Student: What is the target?

Tutor: It is an ApeI dehydratase-like domain-containing protein from Pseudonocardiaceae, possibly just one domain of it.

Student: The target sequence is MEQSDTTAVARMVVAADDPVFAGHFPDFPIFPGVAVVEFAHRAATATGGLRLAAIESTRFVRPTLPGTTLTVHVTWDDAGRRCAAAVSDADGVVARVKLRYEPC

The starting nanobody is QVQLQESGGGLVMTGGSLRLSCAVSGRSLDLLVIAWFRQAPGKEREFVSGMLWFNGKSYSADSVKDRFTISRDKTKNTVYLQMNSLKPEDTAVYYCAALDTQFFSSITSEDQYNYWGQGTQVTVSS

Predicted starting complex, target first:
Amino acid sequence: MEQSDTTAVARMVVAADDPVFAGHFPDFPIFPGVAVVEFAHRAATATGGLRLAAIESTRFVRPTLPGTTLTVHVTWDDAGRRCAAAVSDADGVVARVKLRYEPC
Amino acid sequence: QVQLQESGGGLVMTGGSLRLSCAVSGRSLDLLVIAWFRQAPGKEREFVSGMLWFNGKSYSADSVKDRFTISRDKTKNTVYLQMNSLKPEDTAVYYCAALDTQFFSSITSEDQYNYWGQGTQVTVSS
Repeated sequence: MEQSDTTAVARMVVAADDPVFAGHFPDFPIFPGVAVVEFAHRAATATGGLRLAAIESTRFVRPTLPGTTLTVHVTWDDAGRRCAAAVSDADGVVARVKLRYEPC
Repeated sequence: QVQLQESGGGLVMTGGSLRLSCAVSGRSLDLLVIAWFRQAPGKEREFVSGMLWFNGKSYSADSVKDRFTISRDKTKNTVYLQMNSLKPEDTAVYYCAALDTQFFSSITSEDQYNYWGQGTQVTVSS
């Protein structure tokens, strides 16, 4: 994980055996949008001390399949309370998420 | 806003072939599964074959998987169902349907599909 004062970068591989696929059709698994948002949230709060107050917006562009490596770039506002997360795969942006936080 | 229009149905002899078309309009297809369902007289509507538009990955019901092939033409925003070795039990109204992949639990359950065409009749005679 790479991080600066106002940015963070994280990666994950979407494993084919991820529990999120339980109950999905075996030959057609798709990583759900809520799991993509959770990835962005985890990257934004890797250092701790913040609690998610709101998901202010989500925009999905393409579905995510097993075996995909996702990369998220998180950029914080000056106050450190709101961030924008751009989630991408090898082919480009998959989702954009805006999150608002408050201290624990 | 997705509109779906089926075409290509008709009467065919046992062992024959037909190709159904589903023209899709209204929004970008990249987040959609496009699927075919069918309903025979007196039966519930059942899943036949479906495809994730953006990469063409597909799944077909076991009863048709060795005879039917789903495909797409990205320039025409059209999904096809190639039906070979047709049998009288394939007689049904065939529907094209679309599912948004953001929230779903099964591509084979009709209640997961938000957009439907009006259907096209396929009749397979002896």

Where is the site?

Tutor: With both chains numbered sequentially, it spans the target's loop from H24 to P32, helical G33, V34 and V37, strand residue F60, and a loop containing V61, R62, P63 and L65. All structures here are computed, and each effect reflects a prediction model's assessment of the interface, not a measurement.

Student: What does L31N/S58N do to the nanobody?

Tutor: It is predicted to be neutral. Neither the start nor this variant, with asparagines in CDR1 and CDR2, docks convincingly, so there are no reliable contacts to compare. The start remains the working design.

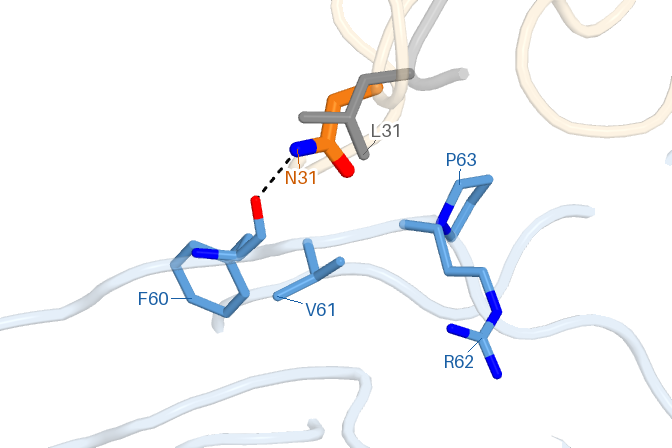
L31N near target F60, V61, R62 and P63, with the old side chain gray, the new one orange and target residues blue. Only one of the repeated predictions is pictured each time, with dashes for its possible hydrogen bonds; the text follows the consensus of the predictions, so the two can differ.

Student: And F104Y/S105T, in CDR3?

Tutor: This step is predicted to improve binding and becomes the working design. A credible pose emerges: Y104 lies against target F25 and I30 and hydrogen-bonds to the F28 backbone, while T105 grazes H24 and F25. Tyrosine's added hydroxyl may help anchor the loop, though the two mutations share the credit.

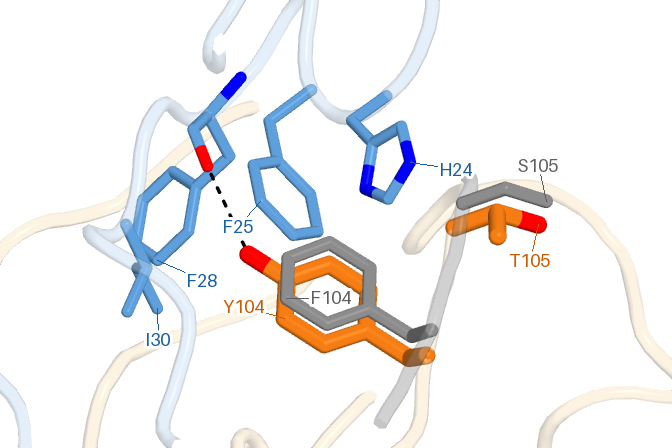
F104Y/S105T with target H24, F25, F28 and I30.

Student: What about L31F/L52G?

Tutor: It is predicted to be strongly deleterious. CDR1's L31 rests on target F60, V61 and R62, and CDR2's L52 on F28, P63 and L65, but the variant has no dependable pose. Phenylalanine may crowd one patch while glycine leaves the other uncovered.

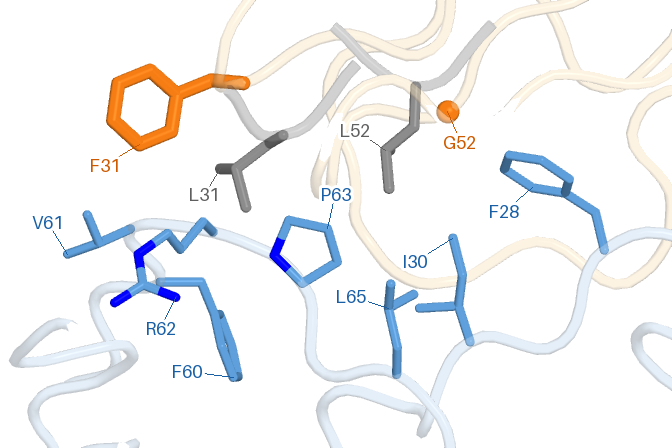
L31F/L52G overlaid on the earlier pose, with target F28, F60, R62 and P63.

Student: How does S28D/Q102Y/S106G/I107P fare?

Tutor: It is predicted to improve binding greatly, and all four mutations are kept. In CDR3, Q102 meets only target F60, whereas Y102 also covers G33, V34 and V37 and forms backbone hydrogen bonds with G33 and V34. P107 adds target F25 to the isoleucine's F28 contact. G106 only skims the surface, and CDR1 position 28 has no lasting contact either way.

Binder T101 gains a backbone bond to G33, F103 reaches V34, and L52 trades L65 for I30. An aromatic ring plausibly suits this nonpolar patch, and glycine and proline may reshape CDR3, but their contributions cannot be separated.

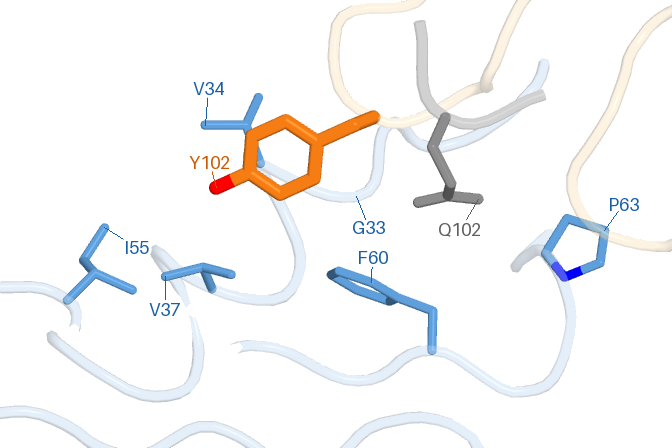
Q102Y with target G33, V34, V37 and F60.

Student: What happens with L52V/Y102W?

Tutor: Predicted binding is heavily impaired. W102 keeps the tyrosine's contacts, but the shorter V52 exchanges target I30 and P63 for F28, which binder V33 stops touching. Lost reach at 52 is a possible cause, although the larger ring could also contribute.

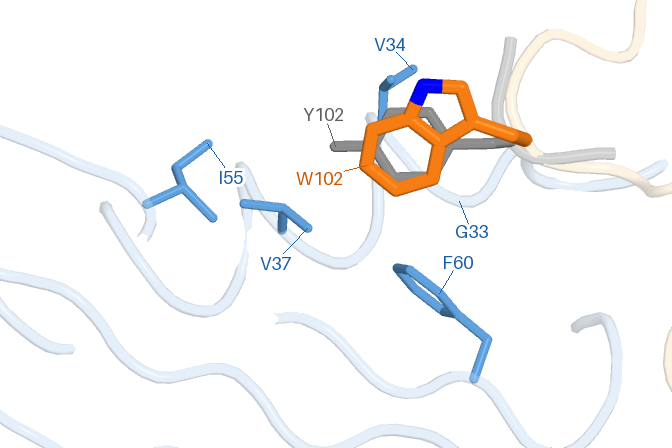
Y102W with target G33, V34, V37 and F60.

Student: And Y59I/F103L?

Tutor: The pair is predicted to be very deleterious. CDR2's Y59 lies across target F25, D27 and F28, and CDR3's F103 against V34. With both rings gone, no convincing pose remains, suggesting that at least one needs more than a hydrophobic substitute.

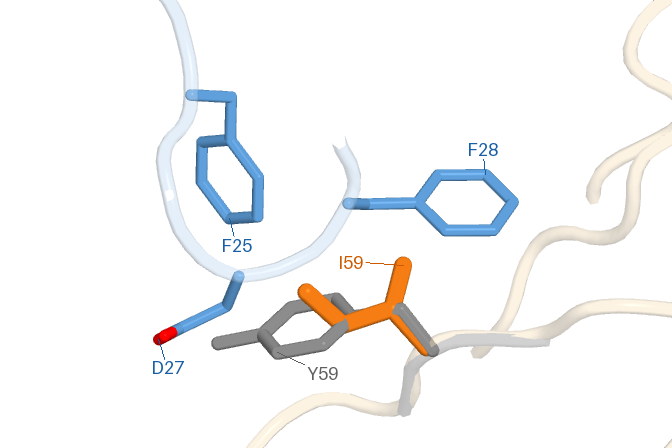
Y59I overlaid on the earlier pose, with target F25, D27 and F28.

Student: What comes of S58T/F103Y/Y104K/T105P?

Tutor: It is predicted to impair binding severely. K104 touches target V20, giving up the tyrosine's bond to the F28 backbone and its contact with I30. Y103 leaves V34 and just brushes P32, where P105 now settles. T58 loses a faint F28 contact, and Y102 loses V37. CDR3 appears to slip from its seat.

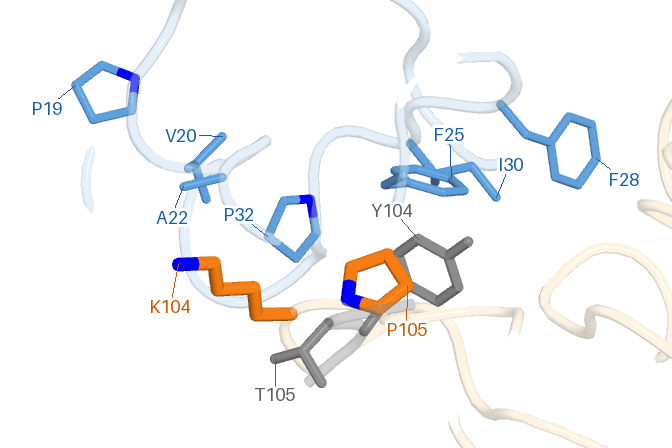
Y104K/T105P with target V20, F25, F28, I30 and P32.

Student: How about S58Y/E110P?

Tutor: This is predicted to be beneficial and joins the working design. Y58, like the serine, only grazes target F28, and CDR3 position 110 stays clear of the target. Binder Y104 gains packing against F28 while Y102 loses V37. These contacts explain little; proline might stiffen CDR3.

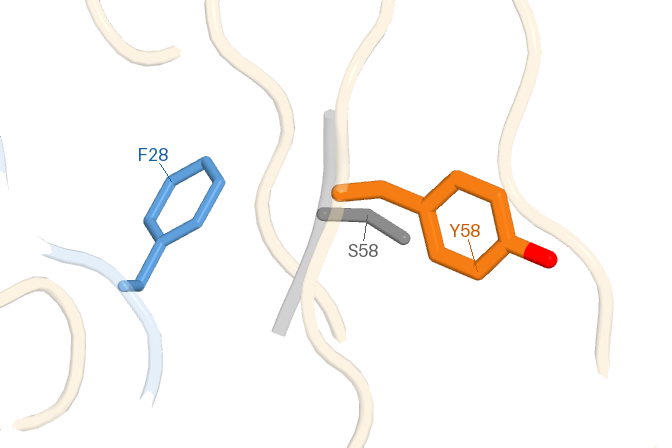
S58Y beside target F28.

Student: What does Y104I/T108D do?

Tutor: It is predicted to be highly deleterious, and the pose becomes unreliable. Isoleucine lacks both the ring that covers target F28, P29 and I30 and a side-chain hydrogen-bonding group. Aspartate puts a charge where CDR3's T108 meets nonpolar F25. Either could be costly.

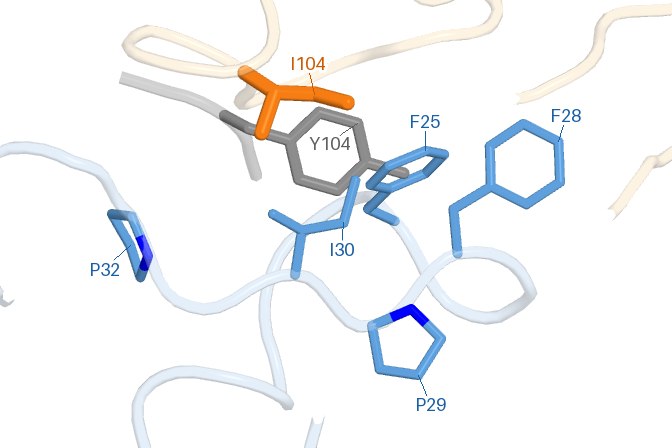
Y104I with target F25, F28, P29 and I30.

Student: And L52G/T105P?

Tutor: The step is predicted to impair binding sharply, with no trustworthy pose. Glycine removes the side chain that spans target I30 and P63. In the working design, T105 rests on H24 and forms a backbone hydrogen bond with F25, which proline may disrupt because it lacks an amide hydrogen and restricts the loop.

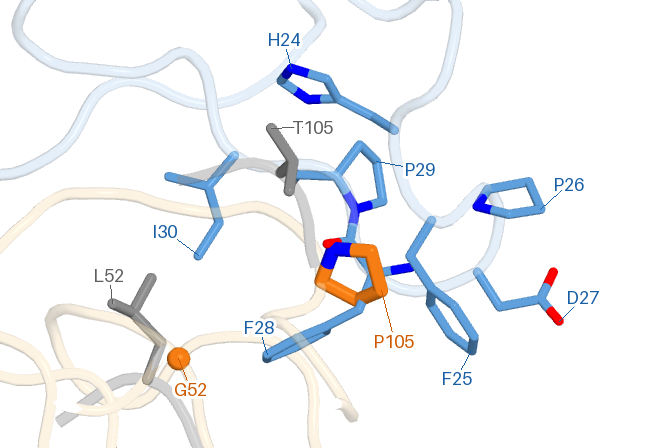
L52G/T105P overlaid on the earlier pose, with target H24, F25, F28 and I30.

Student: What is the effect of L52M/T108I?

Tutor: It is predicted to be markedly deleterious. M52 keeps target I30 and adds F28 and L65, but loses P63, as does binder L31. I108 still meets F25, yet T105's backbone bond there disappears. Hydrophobic side chains of a different shape seem to displace their neighbours.

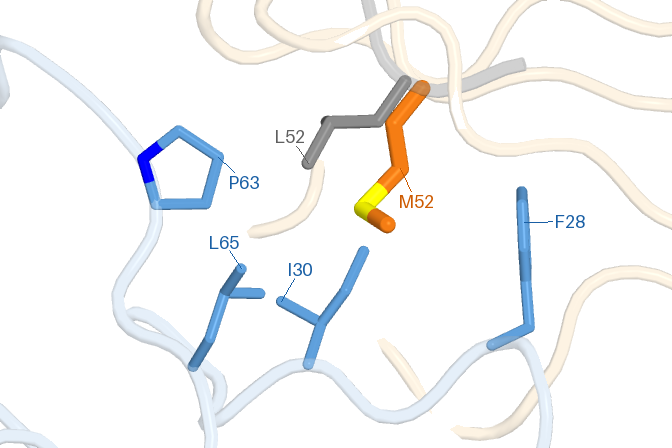
L52M with target F28, I30, P63 and L65.

Student: What about L31F/M51I/L52I/Y59R?

Tutor: Predicted binding is greatly impaired, and the nanobody docks differently. F31 moves from target F60 through P63 to A84 through A86 and R96 through K98. I51 loses a light F28 contact, I52 only brushes T75, and R59 leaves the F25 loop for a salt bridge with E2. The new contacts apparently cannot replace the original ones.

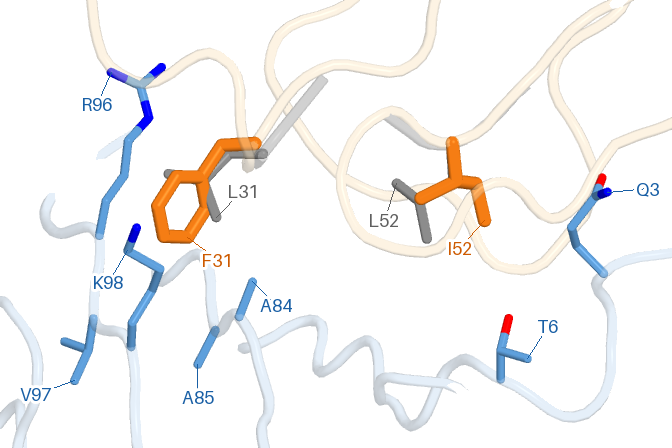
L31F/L52I with the earlier binder overlaid on the variant's pose, showing target A84, A85, R96, V97 and K98.

Student: How does L31W/Y59M/T101Y/T105H turn out?

Tutor: It is predicted to be strongly deleterious. W31 gains target G33 but loses V61, and CDR3's Y101 adds P63. However, M59 retains only D27, H105 loses the backbone bond to F25, and L52 shifts from I30 to F28. Binder D28 gains a salt bridge to target R59, but binder R27 approaches that same positive charge. The added bulk does not seem to offset a looser hold on the F25 loop.

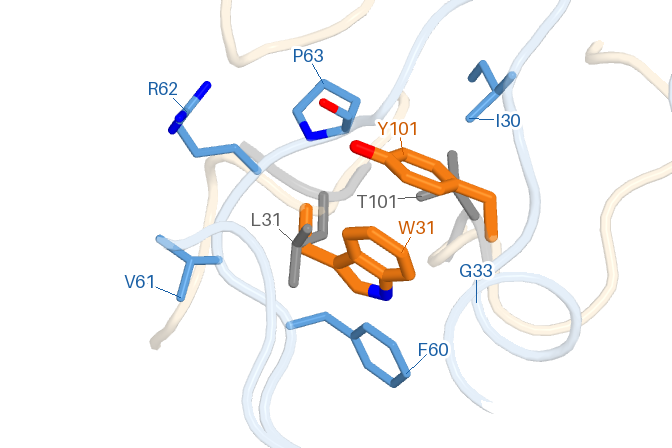
L31W/T101Y with target I30, G33, F60, R62 and P63.

Student: And F54Y/Y102H?

Tutor: This pair is predicted to impair binding substantially. CDR2's Y54 keeps the phenylalanine's contacts with target R62 and P63 and adds a hydrogen bond to R62. H102 retains both backbone bonds and F60, but no longer packs against G33 and V34, and binder L31 loses P63. The smaller, more polar ring may cover this patch poorly.

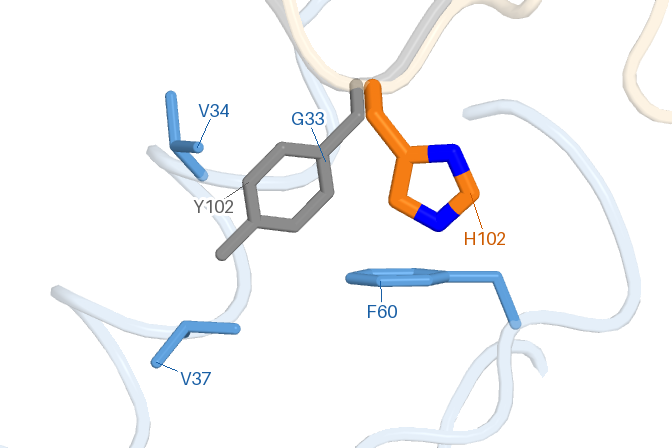
Y102H with target G33, V34, V37 and F60.

Student: What does Y102S/T105S do?

Tutor: A large deleterious effect is predicted. S102 keeps only target F60 and the G33 backbone bond. S105 leaves H24 and F25 to contact and hydrogen-bond with I30. Binder T101 loses its G33 bond, Y59 loses F25, and L31 loses P63. The backbone pairing probably depends on side chains holding CDR3 in place.

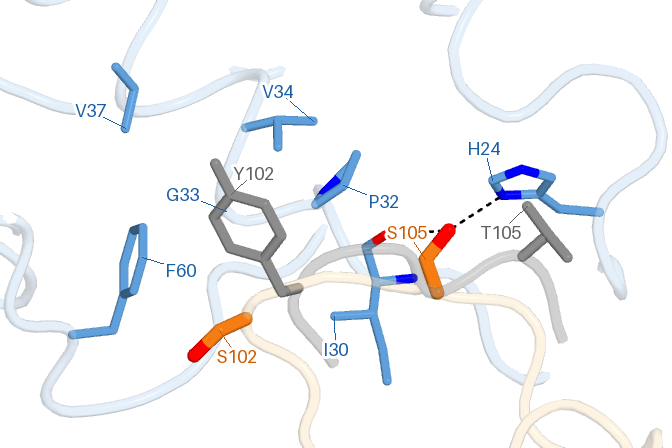
Y102S/T105S with target H24, I30, G33, V34 and F60.

Student: What about L52I/Y58W?

Tutor: It is predicted to impair binding severely, leaving no credible pose. Isoleucine branches closer to the backbone than leucine and may fit poorly between target I30 and P63. Tryptophan adds bulk where Y58 hardly meets F28, so it could share the blame.

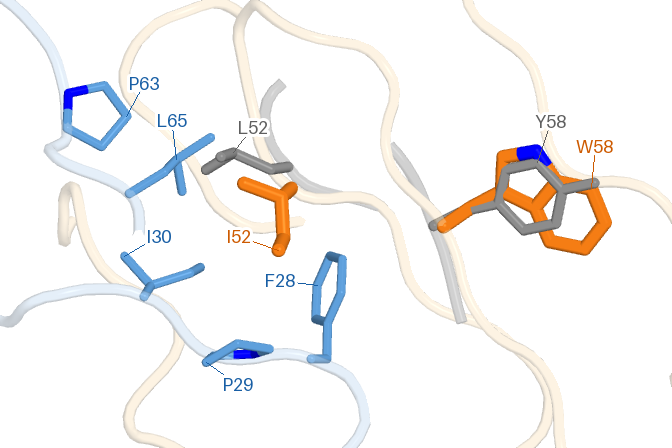
L52I/Y58W overlaid on the earlier pose, with target F28, I30, P63 and L65.

Student: Which design is best overall?

Tutor: The one carrying S28D/S58Y/Q102Y/F104Y/S105T/S106G/I107P/E110P, which has a confidently modelled interface and far better predicted binding than the start.

Its sequence is QVQLQESGGGLVMTGGSLRLSCAVSGRDLDLLVIAWFRQAPGKEREFVSGMLWFNGKYYSADSVKDRFTISRDKTKNTVYLQMNSLKPEDTAVYYCAALDTYFYTGPTSPDQYNYWGQGTQVTVSS

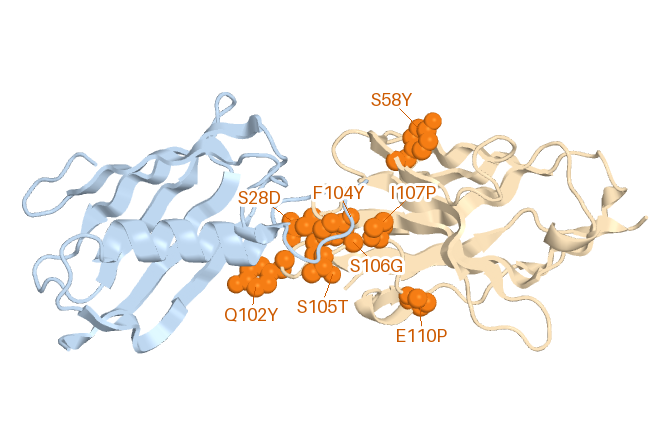
The final complex, with the target pale blue, the binder pale orange and side chains that differ from the start as orange spheres.

Student: So what does this target want from a binder?

Tutor: The predictions favor closely fitted aromatic and nonpolar side chains, supported by backbone hydrogen bonds. In CDR3, that means tyrosine at 102 over target G33, V34 and F60, phenylalanine at 103 on V34, and tyrosine at 104 across F28, P29 and I30. Threonines at 101 and 105 pair their backbones with G33 and F25, while P107 and T108 cover F25. Outside CDR3, the favored residues are L31 along target F60 through P63, L52 between I30 and P63, F54 on R62 and P63, and Y59 over F25, D27 and F28.

The predictions disfavor replacing L52, enlarging L31, removing the rings at 59 or 104, swapping Y102 for a smaller or larger residue, and putting proline at 105 or charge against the nonpolar patches. Every mutation comes with others, so these preferences are inferences rather than isolated effects.